The target was a sigma factor from Lysinibacillus parviboronicapiens, possibly a single domain of it.

Target sequence: MELETIYITYMNDIYRYLYSLTKNHTLAEDLLQDAFTKAHITLLGQEIQDIKPWLFKVAYYTYIDSTRNLVVRVYTHRFIKWCIITTTH

Starting minibinder: QSLPLSPENEAAFEEALRRIDKLAGGKATDAEFEAAIAAIRKLGRNDLVERVKRLRDYARRSASANSPALRVLLRVIKFAIERYRERLAQRQ

The two are predicted to dock like this:
Amino acid sequence: MELETIYITYMNDIYRYLYSLTKNHTLAEDLLQDAFTKAHITLLGQEIQDIKPWLFKVAYYTYIDSTRNLVVRVYTHRFIKWCIITTTH
Amino acid sequence: QSLPLSPENEAAFEEALRRIDKLAGGKATDAEFEAAIAAIRKLGRNDLVERVKRLRDYARRSASANSPALRVLLRVIKFAIERYRERLAQRQ
Repeated sequence: MELETIYITYMNDIYRYLYSLTKNHTLAEDLLQDAFTKAHITLLGQEIQDIKPWLFKVAYYTYIDSTRNLVVRVYTHRFIKWCIITTTH
Repeated sequence: QSLPLSPENEAAFEEALRRIDKLAGGKATDAEFEAAIAAIRKLGRNDLVERVKRLRDYARRSASANSPALRVLLRVIKFAIERYRERLAQRQ
């Protein structure tokens, strides 16, 4: 399955899930983008057997990180850089 | 809401979506980024303007106007615009 097709297939489901956690459309959209950035980096280097539950896990941990790690949130642009560097091995 | 669904506001949504589609289709020049930013600013979504600015900066640094990562992140912005349009339409 092509990477873009994976995102289109699950984007609305992941958004609704993140909205159910945040009750905030703008925050859910921010988290969706962060989660898909992390997922994209991983999927470039790894084959994931069961995409749907894995993608929901990435979204969940992205949400948890947003609530517990203020240092990462203060450096949002640096967080994207760190995610690219650290999750590609 | 400051952006009711008049013909002018519908045209603003269609222009913003068209500009994002052009960027995602491989026309990610600085001029097209600025046009997309201006169109999204008219929607009142300055948070999305800032995200497009970050993608512009990423495209400049990577010297890549058509990376798969850039296309995916632009489509997330398009998704956000479409959901905003739908929420405003449902309030009418």

Every structure and effect on binding described here came from computation, not from experiment.

The first variant swapped the binder's arginine 54 to asparagine in helix 3 and proline 68 to leucine in helix 4. Neither had known partners, because the starting design could not be placed reliably on the target. Scored against the target, the variant showed essentially no change in predicted affinity. Its placement was also uncertain, and the starting design remained the template, the best design so far.

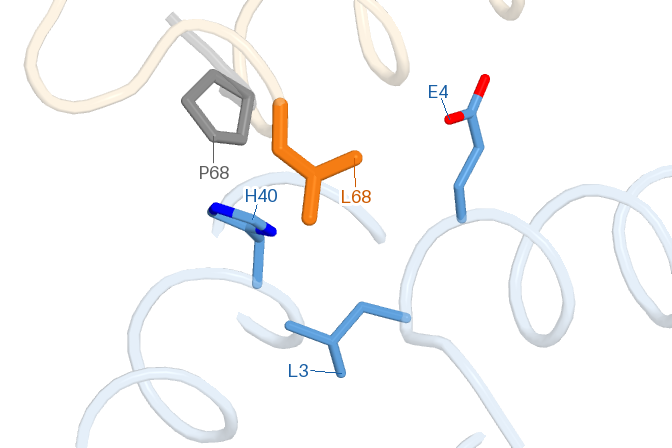
Proline 68 to leucine near target Leu3, Glu4 and His40, with the old side chain gray, the new one orange and target residues blue. Only one of the repeated predictions is pictured each time, with dashes for its possible hydrogen bonds; some don't hold up in repeat predictions, and the text doesn't count them.

Next came arginine 51 to tyrosine, trading a helix 3 charge with no established partner for an aromatic ring. Under this swap, predicted affinity went down. No dependable binding mode emerged to explain why, and Arg51 stayed.

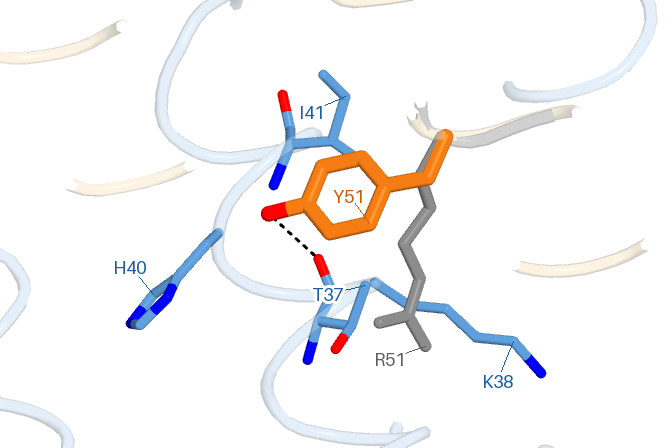
Arginine 51 to tyrosine, with the old binder overlaid on the new pose, near target Thr37, Lys38, His40 and Ile41.

In helix 4, arginine 83 to alanine cut another unplaced side chain back to a methyl group. Following this swap, the binder was predicted to bind more weakly. The position may have needed a longer or more polar residue, though the model was too uncertain to show it.

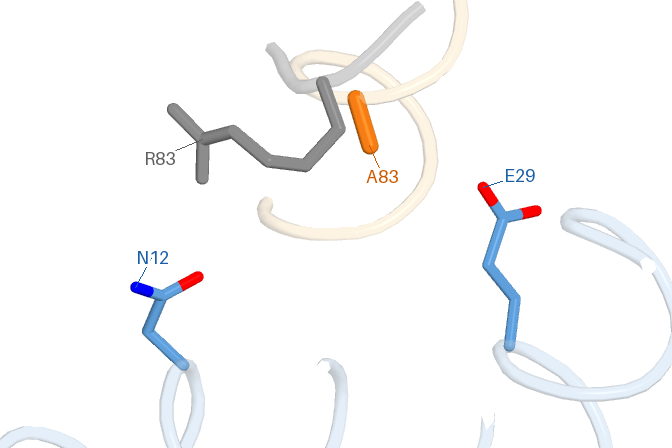
Arginine 83 to alanine, with target Asn12 and Glu29.

Proline 68 to valine was paired with phenylalanine 79 to tryptophan, both at helix 4 positions whose contacts were unknown. Introduced into the binder, the pair gave a compromised predicted affinity. With the docking unresolved, neither the branched valine nor the larger ring could be singled out.

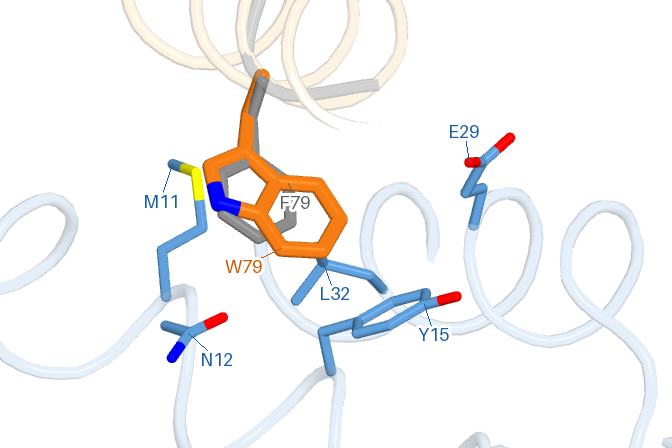
Phenylalanine 79 to tryptophan, with target Met11, Asn12, Tyr15, Glu29 and Leu32.

Leucine 73 to isoleucine and phenylalanine 79 to leucine reshaped two hydrophobic helix 4 residues, again without assigned partners. Basically, they pushed predicted binding downward. No contacts could be trusted. Both variants that replaced the binder's Phe79 had lost ground, hinting that its size suited the position, but each carried a second swap.

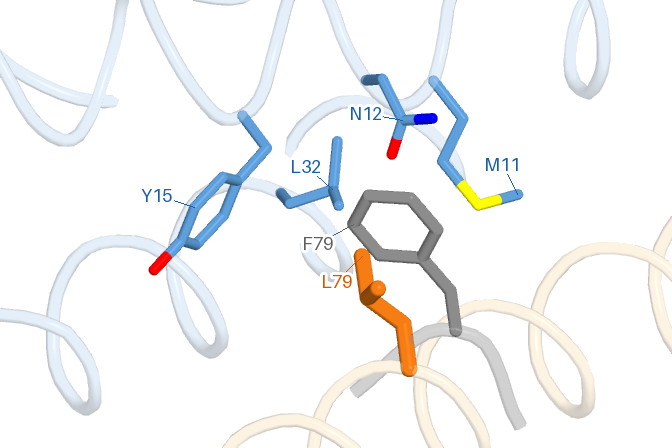
Phenylalanine 79 to leucine, with target Met11, Asn12, Tyr15 and Leu32.

Arginine 51 to histidine and arginine 54 to alanine removed two charges of undetermined role from helix 3. Taken as a pair, they were expected to leave the binder holding the target less tightly than the template. The placement stayed doubtful, although the result echoed the earlier cost of replacing Arg51.

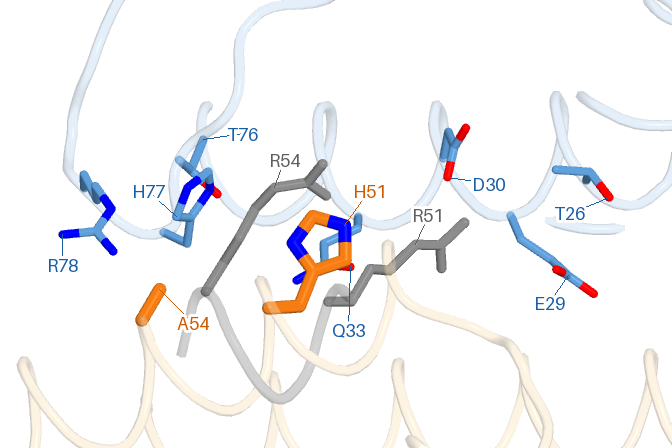
Arginine 51 to histidine and arginine 54 to alanine, with target Thr26, Glu29, Asp30, Gln33, Thr76, His77 and Arg78.

Another variant combined alanine 80 to phenylalanine with arginine 83 to glutamine, about a turn apart in helix 4 and neither with defined contacts. Scored against the target, it showed no real change in computed affinity. It found no settled position, so two neutral swaps could not be told from two that cancelled. Neither was kept.

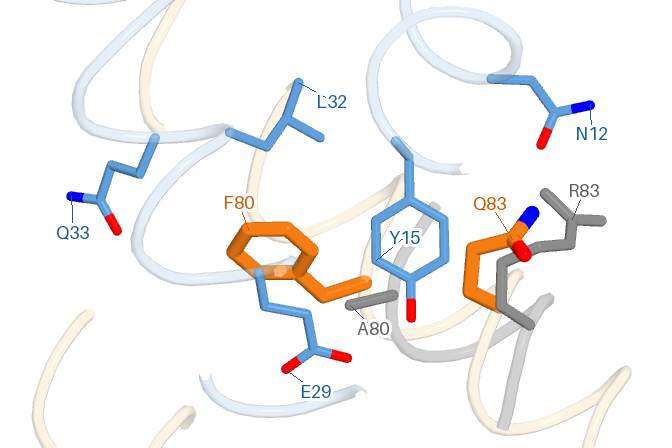
Alanine 80 to phenylalanine and arginine 83 to glutamine, with target Asn12, Tyr15, Glu29, Leu32 and Gln33.

Arginine 71 to tyrosine and arginine 87 to leucine replaced charges near opposite ends of helix 4, their partners likewise unknown. Under these swaps, modelled affinity went down. The target is acidic in places, so losing positive charge was a plausible cause, but no reliable structure confirmed it. The template was still the starting design.

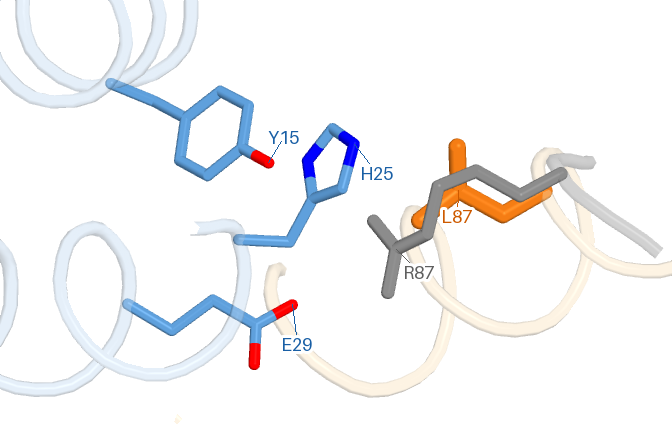
Arginine 87 to leucine, with target Tyr15, His25 and Glu29.

Alanine 69 to phenylalanine and arginine 75 to histidine put rings at two helix 4 positions that had no known contacts. Following these swaps, the binder was predicted to bind more strongly, and it now took a definite position. Phe69 lay against target Thr37 and His40, while His75 hydrogen-bonded to target Glu4 and rested against both Glu4 and Ile8. The rings probably helped anchor the helix, one by burying surface that alanine could not reach and the other by combining a flat face with a polar group. Their shares could not be separated, and both entered the template.

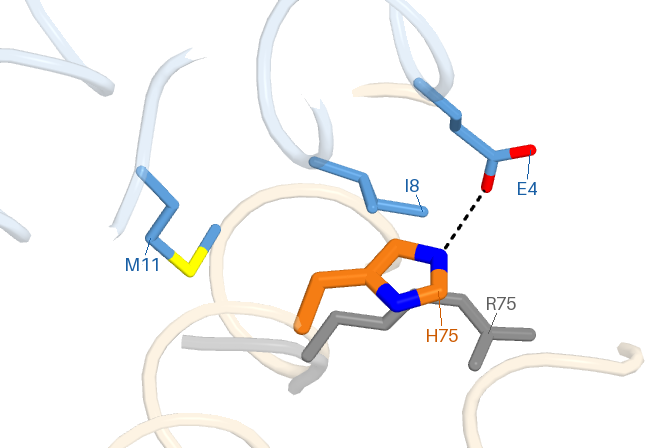
Arginine 75 to histidine, with target Glu4, Ile8 and Met11.

Arginine 51 to glutamate was then tried with valine 72 to isoleucine. In the template, Arg51 made a salt bridge with target Asp30 and a hydrogen bond to Gln33, and Val72 in helix 4 touched target Tyr7. Introduced together, the swaps compromised predicted affinity, and the binder lost its defined placement. Glutamate facing Asp30 would have turned attraction into repulsion, and a need for positive charge here fitted the tyrosine and histidine results too. The isoleucine may also have contributed.

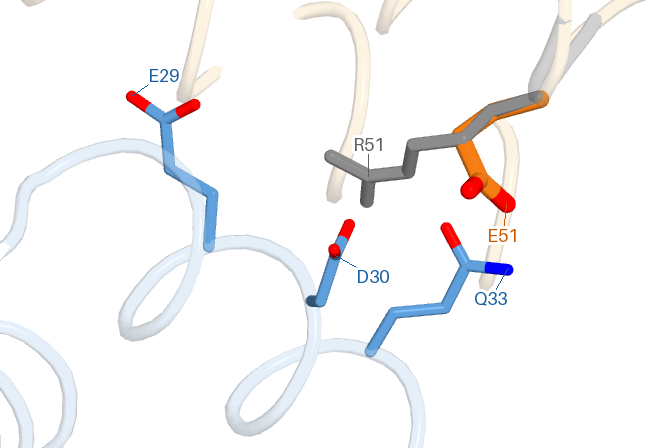
Arginine 51 to glutamate, with the variant overlaid on the earlier design's pose, near target Glu29, Asp30 and Gln33.

Valine 72 to leucine and valine 76 to leucine lengthened side chains on successive turns of helix 4. Val72 had touched target Tyr7, and Val76 target Leu32, Gln33 and Phe36. The pair pushed predicted binding sharply upward and joined the template. The binder shifted, with Leu72 reaching Tyr7, Phe36 and His40, and Leu76 meeting Met11, Leu32 and Gln33.

Leucine branches farther from the backbone than valine or isoleucine and favors helices more, so it probably filled this largely hydrophobic surface better. Neither swap was tested alone. The gain came even though the binder lost Arg51's salt bridge to Asp30 and Arg87's hydrogen bond to target His25, suggesting that the better fit outweighed those polar links.

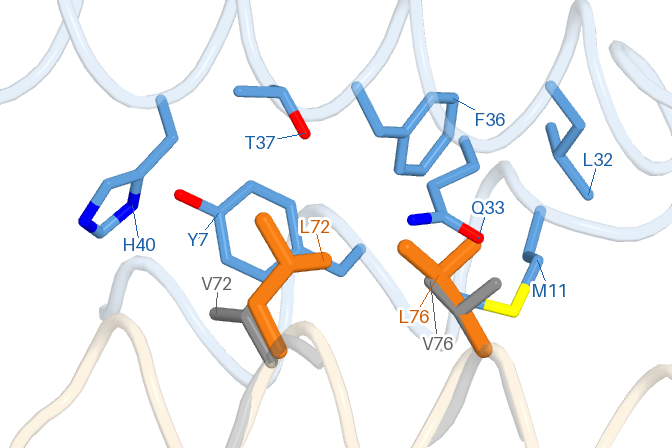
Valine 76 to leucine and valine 72 to leucine, with the old binder overlaid on the new pose, near target Tyr7, Met11, Leu32, Gln33, Phe36, Thr37 and His40.

Alanine 80 to phenylalanine returned as a single swap, at a position that only grazed target Glu29. Taken alone, it was predicted to bind the target more tightly than the template, and it was carried forward. The ring lay against target Glu29 and Leu32, apparently extending the hydrophobic stripe by a turn. The binder regained the Arg51 salt bridge and the Arg87 hydrogen bond, and Leu73 met target Gln33, although Arg83 left target Tyr15. The same ring had brought no net gain alongside Gln83 in the starting design, perhaps because it needed a helix that was already seated.

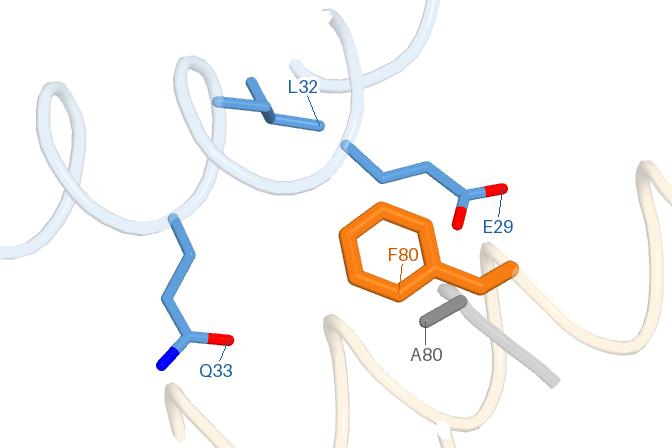
Alanine 80 to phenylalanine, with target Glu29, Leu32 and Gln33.

Proline 68 to serine and leucine 73 to histidine made helix 4 more polar. Pro68 had only brushed target His40, and Leu73 had rested on target Gln33. Scored against the target, the variant showed a gain in predicted affinity and became the template. Ser68 hydrogen-bonded to His40, while His73 kept the Gln33 contact, reached the target's Phe79 and hydrogen-bonded to Thr37. The binder's Phe69 gave up Thr37 but gained target Trp82, and its Arg61 met target Thr87.

Both new side chains offered hydrogen bonds that the leucine, valine and isoleucine tried earlier at these positions could not. That probably suited the polar edge of the site, though the credit belonged to the pair.

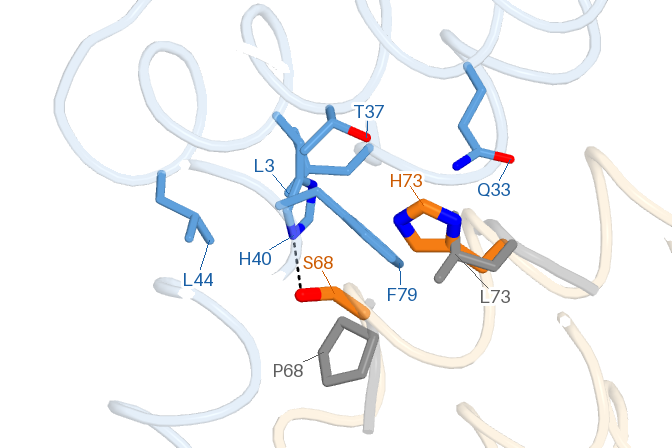
Leucine 73 to histidine and proline 68 to serine, with target Leu3, Gln33, Thr37, His40, Leu44 and Phe79.

Proline 7 to alanine in helix 1 came with isoleucine 77 to arginine in helix 4. Neither original residue touched the target consistently. Under these swaps, predicted affinity went down, and they were dropped. Ala7 made no lasting contact, and Arg77 hydrogen-bonded to target Gln33. However, the binder's Tyr58 and Arg61 both lost target Thr87, and Phe69 lost the target's Phe79. One new bond apparently did not make up for the looser fit elsewhere.

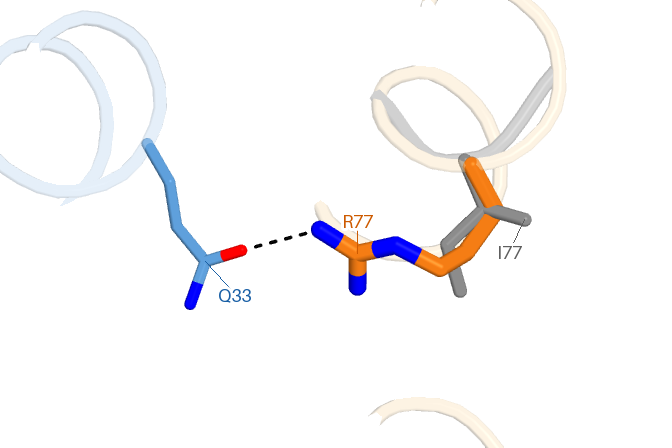
Isoleucine 77 to arginine, with target Gln33.

Arginine 83 to glutamine was combined with alanine 89 to arginine, late in helix 4. In this template Arg83 was back against target Tyr15, and Ala89 had no regular partner. Following the swaps, the binder was expected to bind about as strongly as before, so the template stood. Gln83 only skimmed target Asn12 and Tyr15, and Arg89 found no partner. The binder's Phe69 and His73 lost the target's Phe79, and Phe69 also lost Cys83. The contacts did not explain why these losses cost so little.

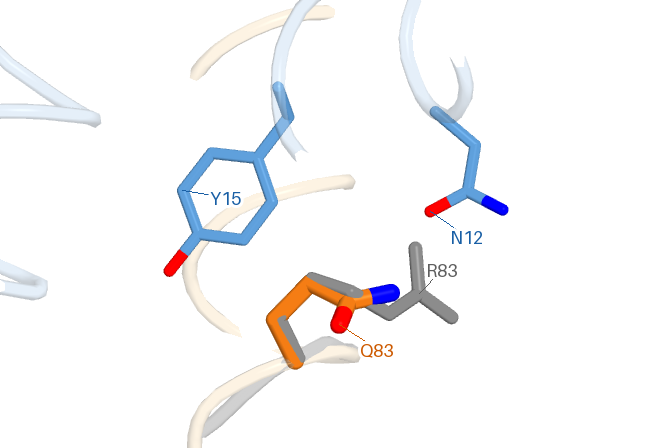
Arginine 83 to glutamine, with target Asn12 and Tyr15.

Lysine 22 to arginine in helix 1 was paired with isoleucine 77 to arginine, both replacing residues without a persistent target contact. Introduced into the binder, they severely compromised predicted affinity. Arg22 did not engage the target, and Arg77 again hydrogen-bonded to target Gln33. The binder shifted, Arg51 lost its own bond to Gln33, and Tyr58 and Arg61 again left target Thr87. Arg77 may have intruded on an already well-attended glutamine, or removing isoleucine may have loosened the binder's fold. It was the common factor in two losses but was never isolated, and the role of Arg22 remained unclear.

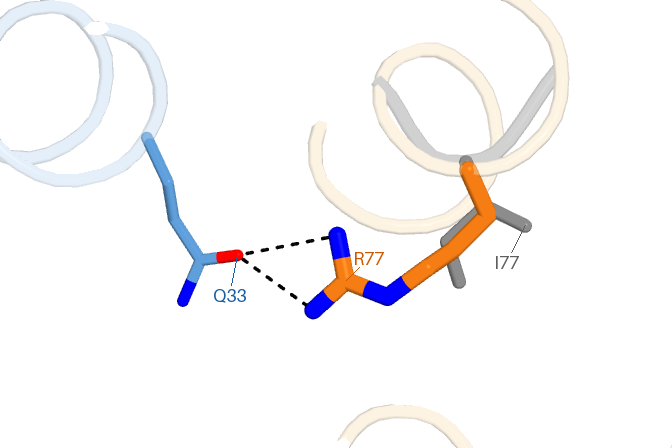
Isoleucine 77 to arginine, with target Gln33.

The best design overall was the template carrying Ser68, Phe69, Leu72, His73, His75, Leu76 and Phe80, all in helix 4. Its predicted binding was far better than that of the start, and its interface was modelled with confidence.

Final minibinder: QSLPLSPENEAAFEEALRRIDKLAGGKATDAEFEAAIAAIRKLGRNDLVERVKRLRDYARRSASANSSFLRLHLHLIKFFIERYRERLAQRQ

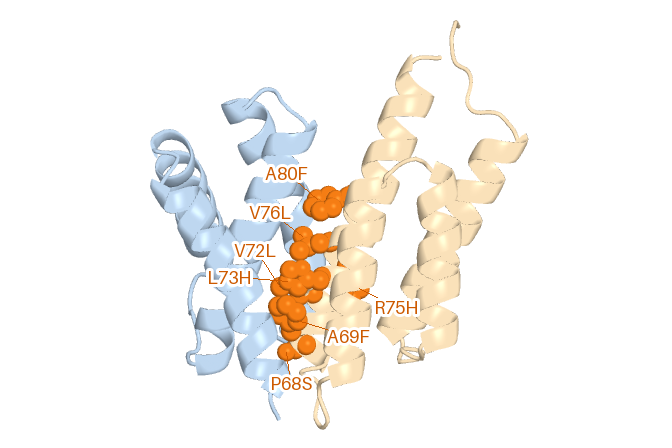
The whole final complex, with the target pale blue, the binder pale orange and side chains that differ from the start as orange spheres.

The predictions favored a helix presenting a continuous hydrophobic stripe to target Tyr7, Met11, Leu32 and Phe36. On the binder, that meant leucines at 72 and 76 and phenylalanines at 79 and 80, with Phe79 also covering target Asn12 and Tyr15. Another phenylalanine at 69 reached target His40, Phe79, Trp82 and Cys83. Along the edges they favored compact hydrogen-bonding residues, with Ser68 bonding to target His40, His73 to Thr37 and His75 to Glu4. Of the retained swaps, only Phe80 was shown to help on its own.

Around this core, the modelled interface matched binder arginines to target acids: Arg51 to Asp30, Arg71 to Glu4, and Arg45 and Arg87 to Glu29. Binder Tyr58, Arg61 and Ser62 rested on target Thr87, and position 83 appeared to tolerate glutamine. The predictions argued against replacing Arg51, especially with an acid, and against alanine at 83. Less firmly, they disfavored arginine at 77, resizing the binder's Phe79, and making Arg71 and Arg87 uncharged. The binder's Asp47 remained close to target Glu29, a possible repulsion that no variant tested.